Edits to a minibinder against Thermofilum pendens Cas3

The target was the CRISPR-associated endonuclease Cas3 from Thermofilum pendens.

Target sequence: MSRWGAVYAYYEPPRKQTMEEHVRLALEAFSERGALVRYGQSLSPAFYTLLKLGLLLHDFGKVVFSPLARPGEKLWFTGHEVVSGWMAHRLLEGFRGGRILERLGVRGDLVQNGALVLAVLLHHHPMGFPSRLRRLGERARKGSWCRLGRDHVKAFAASVSAPAAQHLSLGGAELEELLLEALGSSEVGCLDICGEAELIYGDLWDKIWLRGTPLSRKLFLLLLQGIVAADYRASQPRGGGAPQSRFAQAVGIFLEHYSGVSSVSEGNSGHIRHT

Starting binder sequence: MTKEEIEKLDEIADYLTKEVLEEIKRVYPDFYKANEDSLKKAAHALAYKTVFLPAEESLKYANDEKKLKELVDFLYDDILDFHKVYVEVKKEQQ

Predicted starting complex, target first:
Amino acid sequence: MSRWGAVYAYYEPPRKQTMEEHVRLALEAFSERGALVRYGQSLSPAFYTLLKLGLLLHDFGKVVFSPLARPGEKLWFTGHEVVSGWMAHRLLEGFRGGRILERLGVRGDLVQNGALVLAVLLHHHPMGFPSRLRRLGERARKGSWCRLGRDHVKAFAASVSAPAAQHLSLGGAELEELLLEALGSSEVGCLDICGEAELIYGDLWDKIWLRGTPLSRKLFLLLLQGIVAADYRASQPRGGGAPQSRFAQAVGIFLEHYSGVSSVSEGNSGHIRHT
Amino acid sequence: MTKEEIEKLDEIADYLTKEVLEEIKRVYPDFYKANEDSLKKAAHALAYKTVFLPAEESLKYANDEKKLKELVDFLYDDILDFHKVYVEVKKEQQ
């Protein structure tokens, strides 16, 4: 049931992208026959499933901002990755959704789960995560609008149900159940999320990276690189025309080498030639 | 982030790329020779993403030779393992 318009991953009219399109494109960015998935699976048998869960959830927190959308105005999602990472942590912490996660093969491994949560927290310009956390908190203090409730979870689950079913074999009811159980209450305020996410980040940065093993560092970095690269590719249709940076060039090389998916220019596709 | 900070991150990424490639060439010269062009691209891509994907932490390494050495050792190991998988995947597609 939609209580507001489409759930957007990007909204700067006339440019826009729905959450469904963005998540689908992100999930399509890697093939299991590519080197990224192959290498990741050698580090952890659950790697591909963890990557897909991360891609499904990386923009989850944007749903909190959906009620702020106004016709003709850019929607700002500053700090959405804080909410997304918080939700991923709640989901992977072994709540009732543990049977679904066990079927997917991810339950119970604190290193693998921690690496994924940290990758989700850091996927959106990890430079300045403490700054991103503060900015979300500042926005949340300016009014009562910033909260995550059952209606937000239901709207997100509905918007990504098709790619979740296709790539993770999660039915729409299963995904909604998993996320509602992770939410745990009727709603939670963004200030509470910020406080918890700060603790989660500090703990995981220490355990996974600073005092991490080679395995935990490799797994985290590979998940982070995969999510960032998929997010970059999924954003291209909505007009990601920023000047080419050395970082964007590195993402392009990464995708070329390791995705296992051929780049399709709009000029080469038969479908694109007909429009 | 300032222009000066970006330039410093670029320098760190270039340093890591060079050091990793020189170590692979020294330790595995036949593998390096057989895969030179793809290794250069891989080392560049992986070093660059590593430096920028915790950029604030990487800037702390800028004047810490011990931490930079540890990062080189990590990236050498990671890039070598990852690229061996890439080579195997490419062989299977021929």

All structures and binding effects were computed rather than measured, and could be mistaken.

Step 1 was D78E, in the binder's third helix, where Asp78 had hydrogen-bonded to target Tyr39 and lain against Lys218. The edit was predicted to improve target engagement, and this design became the reference for the next step. Glu78 kept both contacts and also packed against Tyr39, probably helped by its extra methylene. Elsewhere, binder Ala42 settled against target His257 and Tyr258, with a backbone hydrogen bond to the latter, which may have contributed.

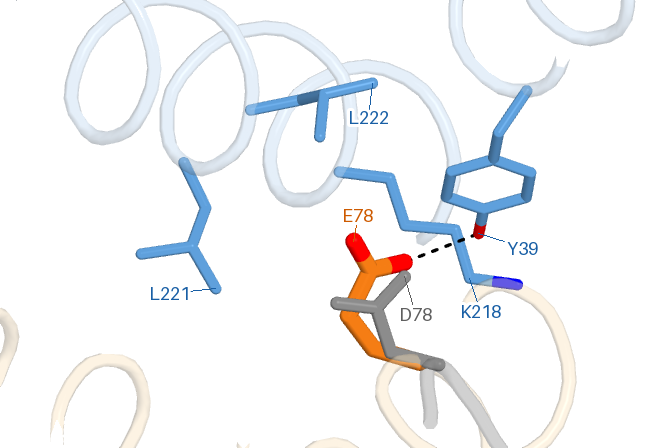
D78E beside target Tyr39 and Lys218, with the old side chain in gray, the new one in orange and target residues in blue. Each close-up shows one of several predicted models, with close polar atoms joined by dashes; the text goes by what most predictions agree on, which may be fewer bonds.

Step 2 was K41E, in the second helix, where Lys41 had rested on target Ile253. As far as predicted binding went, the edit was strongly detrimental and was discarded. Glu41 hydrogen-bonded to target His257, but binder Ala42 lost its packing on His257 and its bond to Tyr258. The lysine's long stem may have helped seat this end of the helix, and an acid may have been unwelcome near target Glu256.

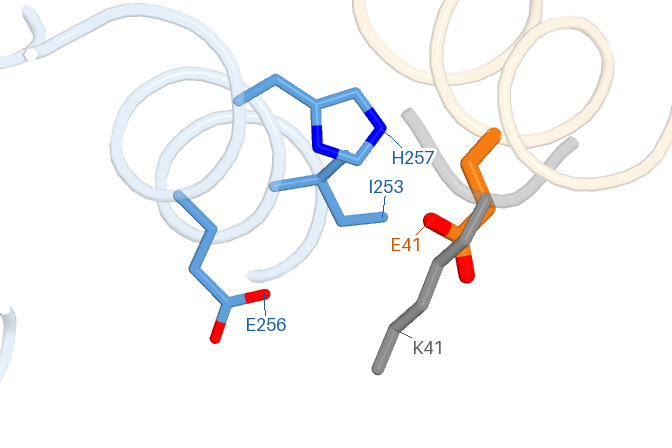
K41E with target Ile253, Glu256 and His257.

Step 3, A42Y, replaced the alanine that lay against target His257 and Tyr258. Compared with the reference, modelled binding was far weaker, and the edit was dropped. Tyr42 packed on target Phe254 and Tyr258, but the binder shifted, pulling its Ala45 off Ile253 and its Leu46 off Phe254. A bulky, rigid ring probably could not fit without moving the helix.

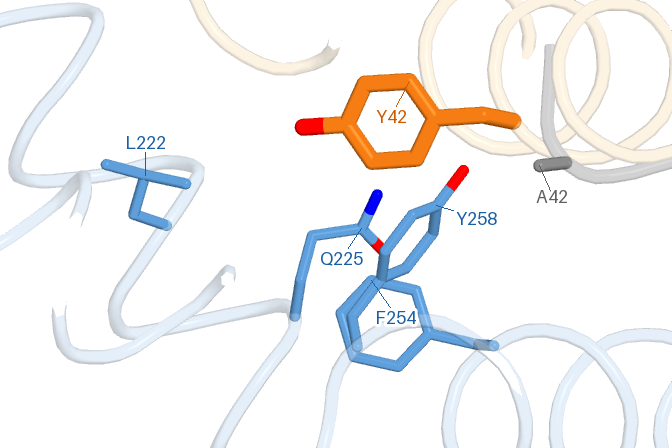
A42Y with target Phe254 and Tyr258, the old binder laid onto the new pose.

Step 4 combined K41G and E57M. Lys41 had contacted target Ile253, while Glu57 had packed against and hydrogen-bonded to target Trp209. Predicted binding worsened greatly, and neither edit was kept. Gly41 only grazed Ile253, Met57 lay on target Trp205 and Leu210, and binder Ala42 again left His257. Glycine's poor helix propensity or the lost bond to Trp209 could have been responsible; the two edits could not be separated.

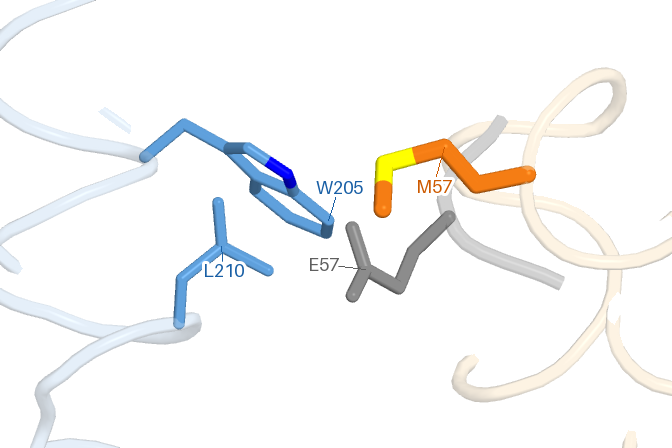
E57M with target Trp205 and Leu210, the old binder laid onto the new pose.

Step 5 paired K49I with P54M, both in the second helix. Lys49 had lain among target Gln225, Phe247, Ala250, Val251 and Phe254, and Pro54 had touched Trp209. With these edits the complex was expected to form more readily, and the design became the reference, retaining D78E. Ile49 kept the hydrophobic partners, while Met54 reached target Leu221 as well as Trp209. Binder Thr50 and Leu71 joined that patch, although Glu78 lost its bond to Tyr39. Removing a charge from nonpolar surroundings and replacing proline with a longer, helix-friendly residue were both plausible benefits, but neither was tested alone.

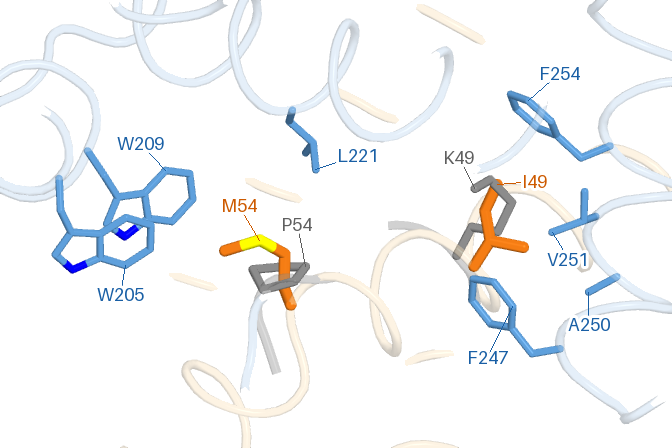
K49I and P54M with target Trp209, Leu221, Phe247, Val251 and Phe254.

Step 6 combined A42Q and H83I. Ala42 had packed on target His257 and Tyr258, and His83, in the third helix, had hydrogen-bonded to Tyr258. Predicted target engagement was comparable to that of the reference, which was retained. Gln42 preserved the packing and hydrogen-bonded to Tyr258, whereas Ile83 made only a glancing contact with it. Position 42 thus appeared to accommodate a flexible side chain better than a ring, although opposing effects of the two edits could have cancelled.

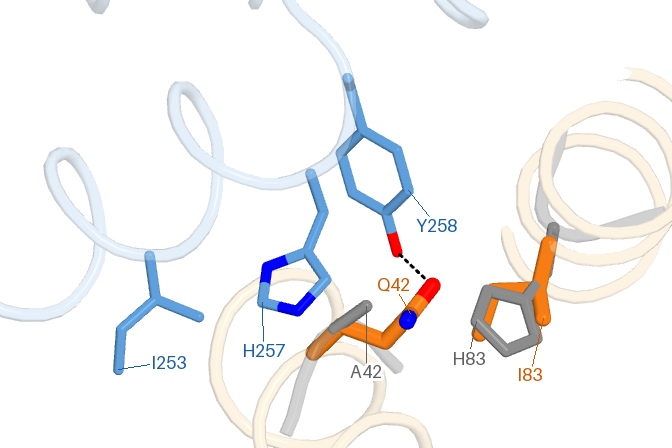
A42Q and H83I with target Ile253, His257 and Tyr258.

Step 7 was K67A, at a third-helix lysine with no persistent target contact. For predicted binding the edit was detrimental, and it was not kept. Ala67 made no lasting contact either, yet binder Ala42 lost its hold on target His257 and Tyr258. The contacts did not explain how this edit acted at a distance.

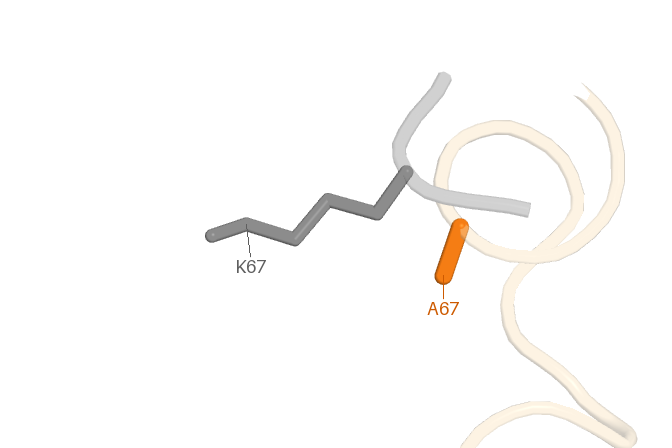
K67A, with no target residue close enough to be drawn.

Step 8 paired K41N with Y86R. Lys41 now only brushed target Ile253 and His257, while Tyr86 packed on Ala35, His257 and Tyr258 and hydrogen-bonded to His257. Against the reference, computed binding was much weaker, and both edits were discarded. Asn41 lay on His257, and Arg86 retained packing on His257 and Tyr258 but lost Ala35 and the hydrogen bond. Binder Ala42 again came away from its partners. Losing the aromatic ring may have mattered, but the earlier replacements of Lys41 made that edit equally suspect.

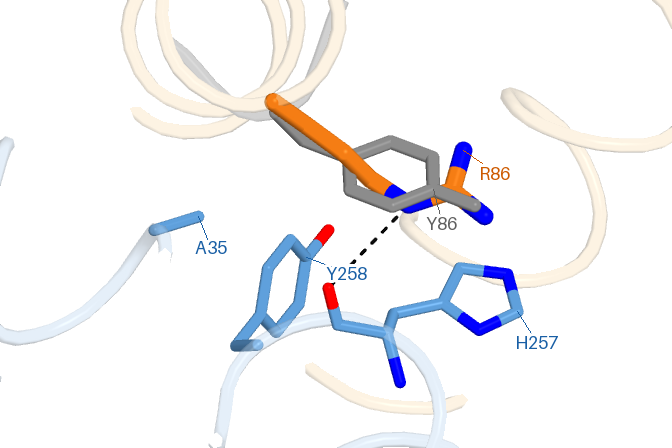
Y86R with target Ala35, His257 and Tyr258.

Step 9 was A55K, at a second-helix alanine that had no stable target contact in the reference. Predicted binding held, and the reference was unchanged. Lys55 just reached target His125 and Pro126. This position probably lay at the rim, where a long, charged side chain could remain in solvent with little cost or benefit.

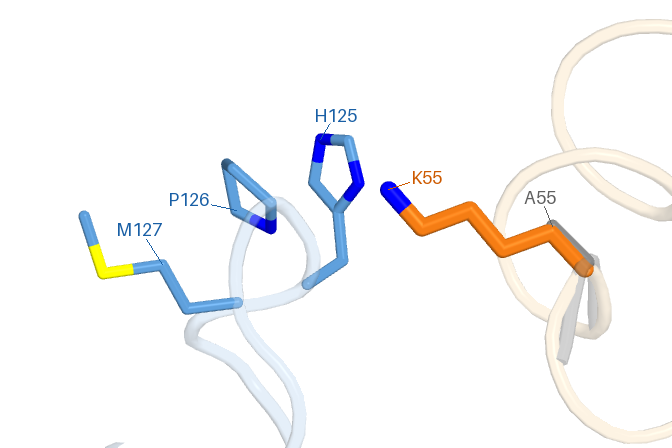
A55K beside target His125, Pro126 and Met127.

Step 10 combined I49F with the reversion E78D. Ile49 had packed on target Phe247, Ala250, Val251 and Phe254, and Glu78 on Tyr39, Lys218 and Leu221. The complex was expected to form about as readily, and the edits were not adopted. Phe49 left Ala250 but extended to target Gln225, Val228 and Ala229, while Asp78 hydrogen-bonded to Tyr39 and packed only on Lys218. The pocket evidently had room for a ring. Since glutamate had been favored in step 1, a gain at position 49 might have offset a loss at 78.

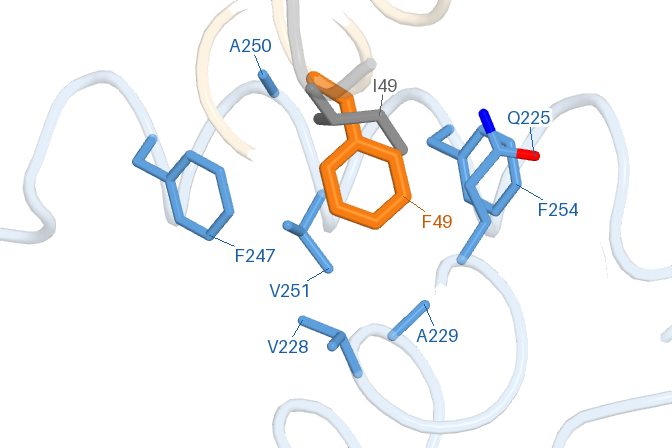
I49F with target Gln225, Val228, Ala229, Phe247, Val251 and Phe254.

Step 11 paired Y48W with F74M. Tyr48 had lain on target Arg246, Phe247 and Ala250, and Phe74 on Trp209, Arg217 and Lys218. The modelled effect on target engagement was negligible, so the reference stood. Trp48 lost Ala250 and Met74 lost Lys218, but each kept its other partners, and binder Leu75 gained target Leu221 as Thr50 left it. Both sites seemed to accept other large, mostly nonpolar side chains.

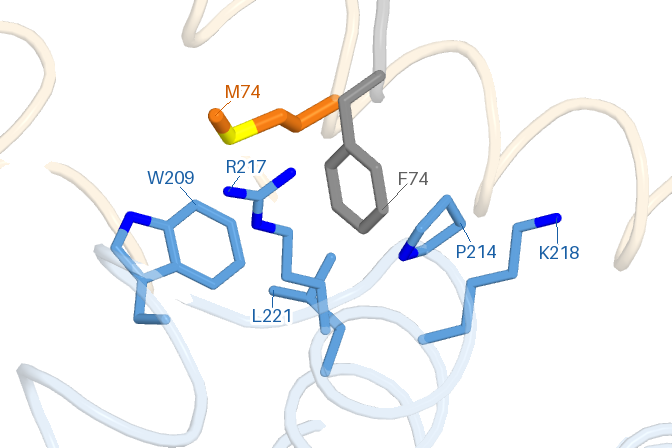
F74M with target Trp209, Arg217 and Lys218.

Step 12 combined F82Y and H83N. Phe82 had sat among target Ala35, Leu36, Tyr39, Leu222, Phe254 and Tyr258, and His83 had hydrogen-bonded to Tyr258. In terms of predicted binding the pair was neutral, and it was not carried forward. Tyr82 kept all that packing except Ala35 and added a hydrogen bond to target Gln225, while Asn83 maintained the bond to Tyr258. The new hydrogen bond may only have repaid the cost of burying a hydroxyl.

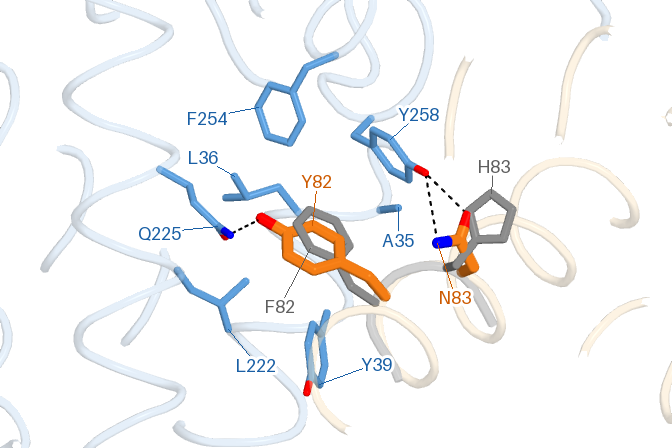
F82Y and H83N with target Leu36, Tyr39, Leu222, Gln225, Phe254 and Tyr258.

Step 13, A55P, returned to the alanine that lacked a steady target contact. Relative to the reference, predicted binding was weaker, and the edit was dropped. Pro55 also found no steady partner, while binder Ala42 lost its contacts with His257 and its bond to Tyr258, and binder Asp10 lost its salt bridge to target Arg246. Because lysine had been tolerated here, the likely cause was proline's distortion of the helix backbone.

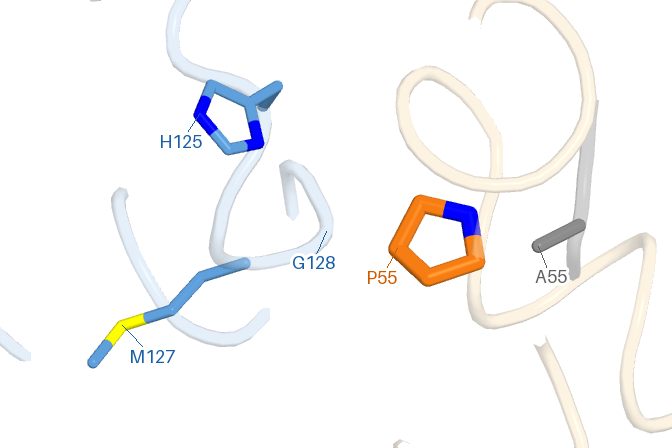
A55P near target His125, Met127 and Gly128.

Step 14 was E92V, near the binder's C terminus, where Glu92 had formed a salt bridge with target Arg38. Computed binding held, and the reference was kept. Val92 made no lasting target contact, and a salt bridge appeared between binder Asp77 and target Lys218. The lost ion pair was probably exposed to solvent and contributed little.

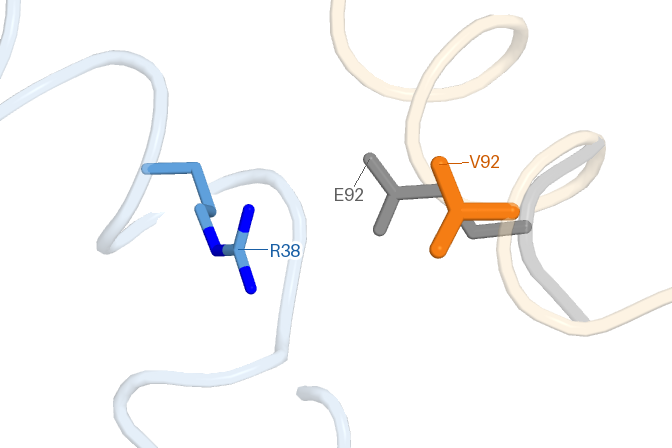
E92V with target Arg38.

Step 15, Y48F, removed the hydroxyl from the ring that lay on target Arg246, Phe247 and Ala250. The complex was predicted to form as readily as before, and the reference remained. Phe48 kept the same partners, suggesting that the ring rather than the hydroxyl did the work.

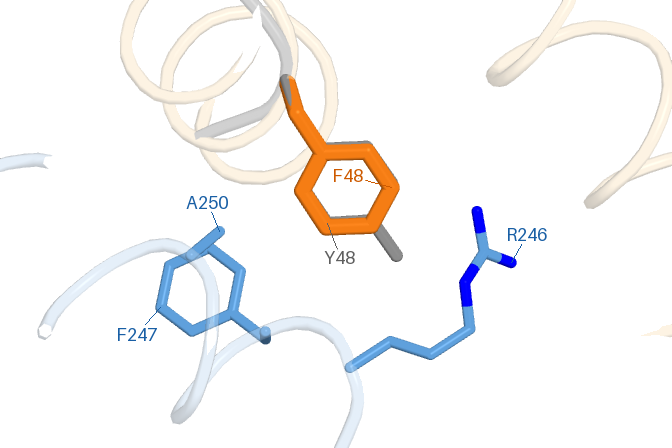
Y48F with target Arg246, Phe247 and Ala250.

The best design overall was that of step 5, carrying K49I, P54M and D78E. It had a confidently modelled interface and was predicted to bind far better than the starting design.

Final binder sequence: MTKEEIEKLDEIADYLTKEVLEEIKRVYPDFYKANEDSLKKAAHALAYITVFLMAEESLKYANDEKKLKELVDFLYDEILDFHKVYVEVKKEQQ

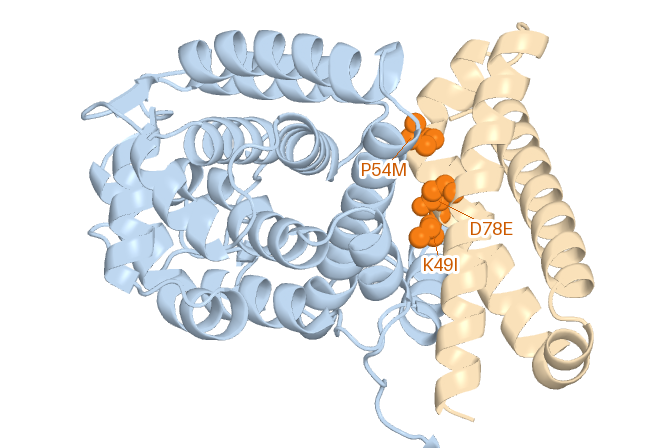
The whole final complex, with the target in pale blue, the binder in pale orange and side chains that differ from the start as orange spheres.

The predictions favored a largely hydrophobic face on the binder's second and third helices. It carried an aromatic ring at 48 against target Arg246 and Phe247, isoleucine or possibly phenylalanine at 49 between Phe247 and Phe254, and methionine at 54 against Trp209 and Leu221. On the third helix, it had a large nonpolar residue at 74 near Trp209, a ring at 82 among Leu36, Tyr39 and Leu222, and tyrosine at 86 beside His257. Glutamate suited position 78, next to Tyr39 and Lys218. Binder Leu46 and Leu53 also packed into the interface but were never varied.

The most sensitive region appeared to be around target His257 and Tyr258, since every design predicted to bind worse had lost the packing of binder residue 42 on His257. The predictions favored alanine, or perhaps glutamine, at 42, and keeping the lysines at 41 and, for unclear reasons, 67. They disfavored a bulky ring at 42, proline at 55 and possibly a buried charge at 49, while the peripheral salt bridge from position 92 appeared dispensable.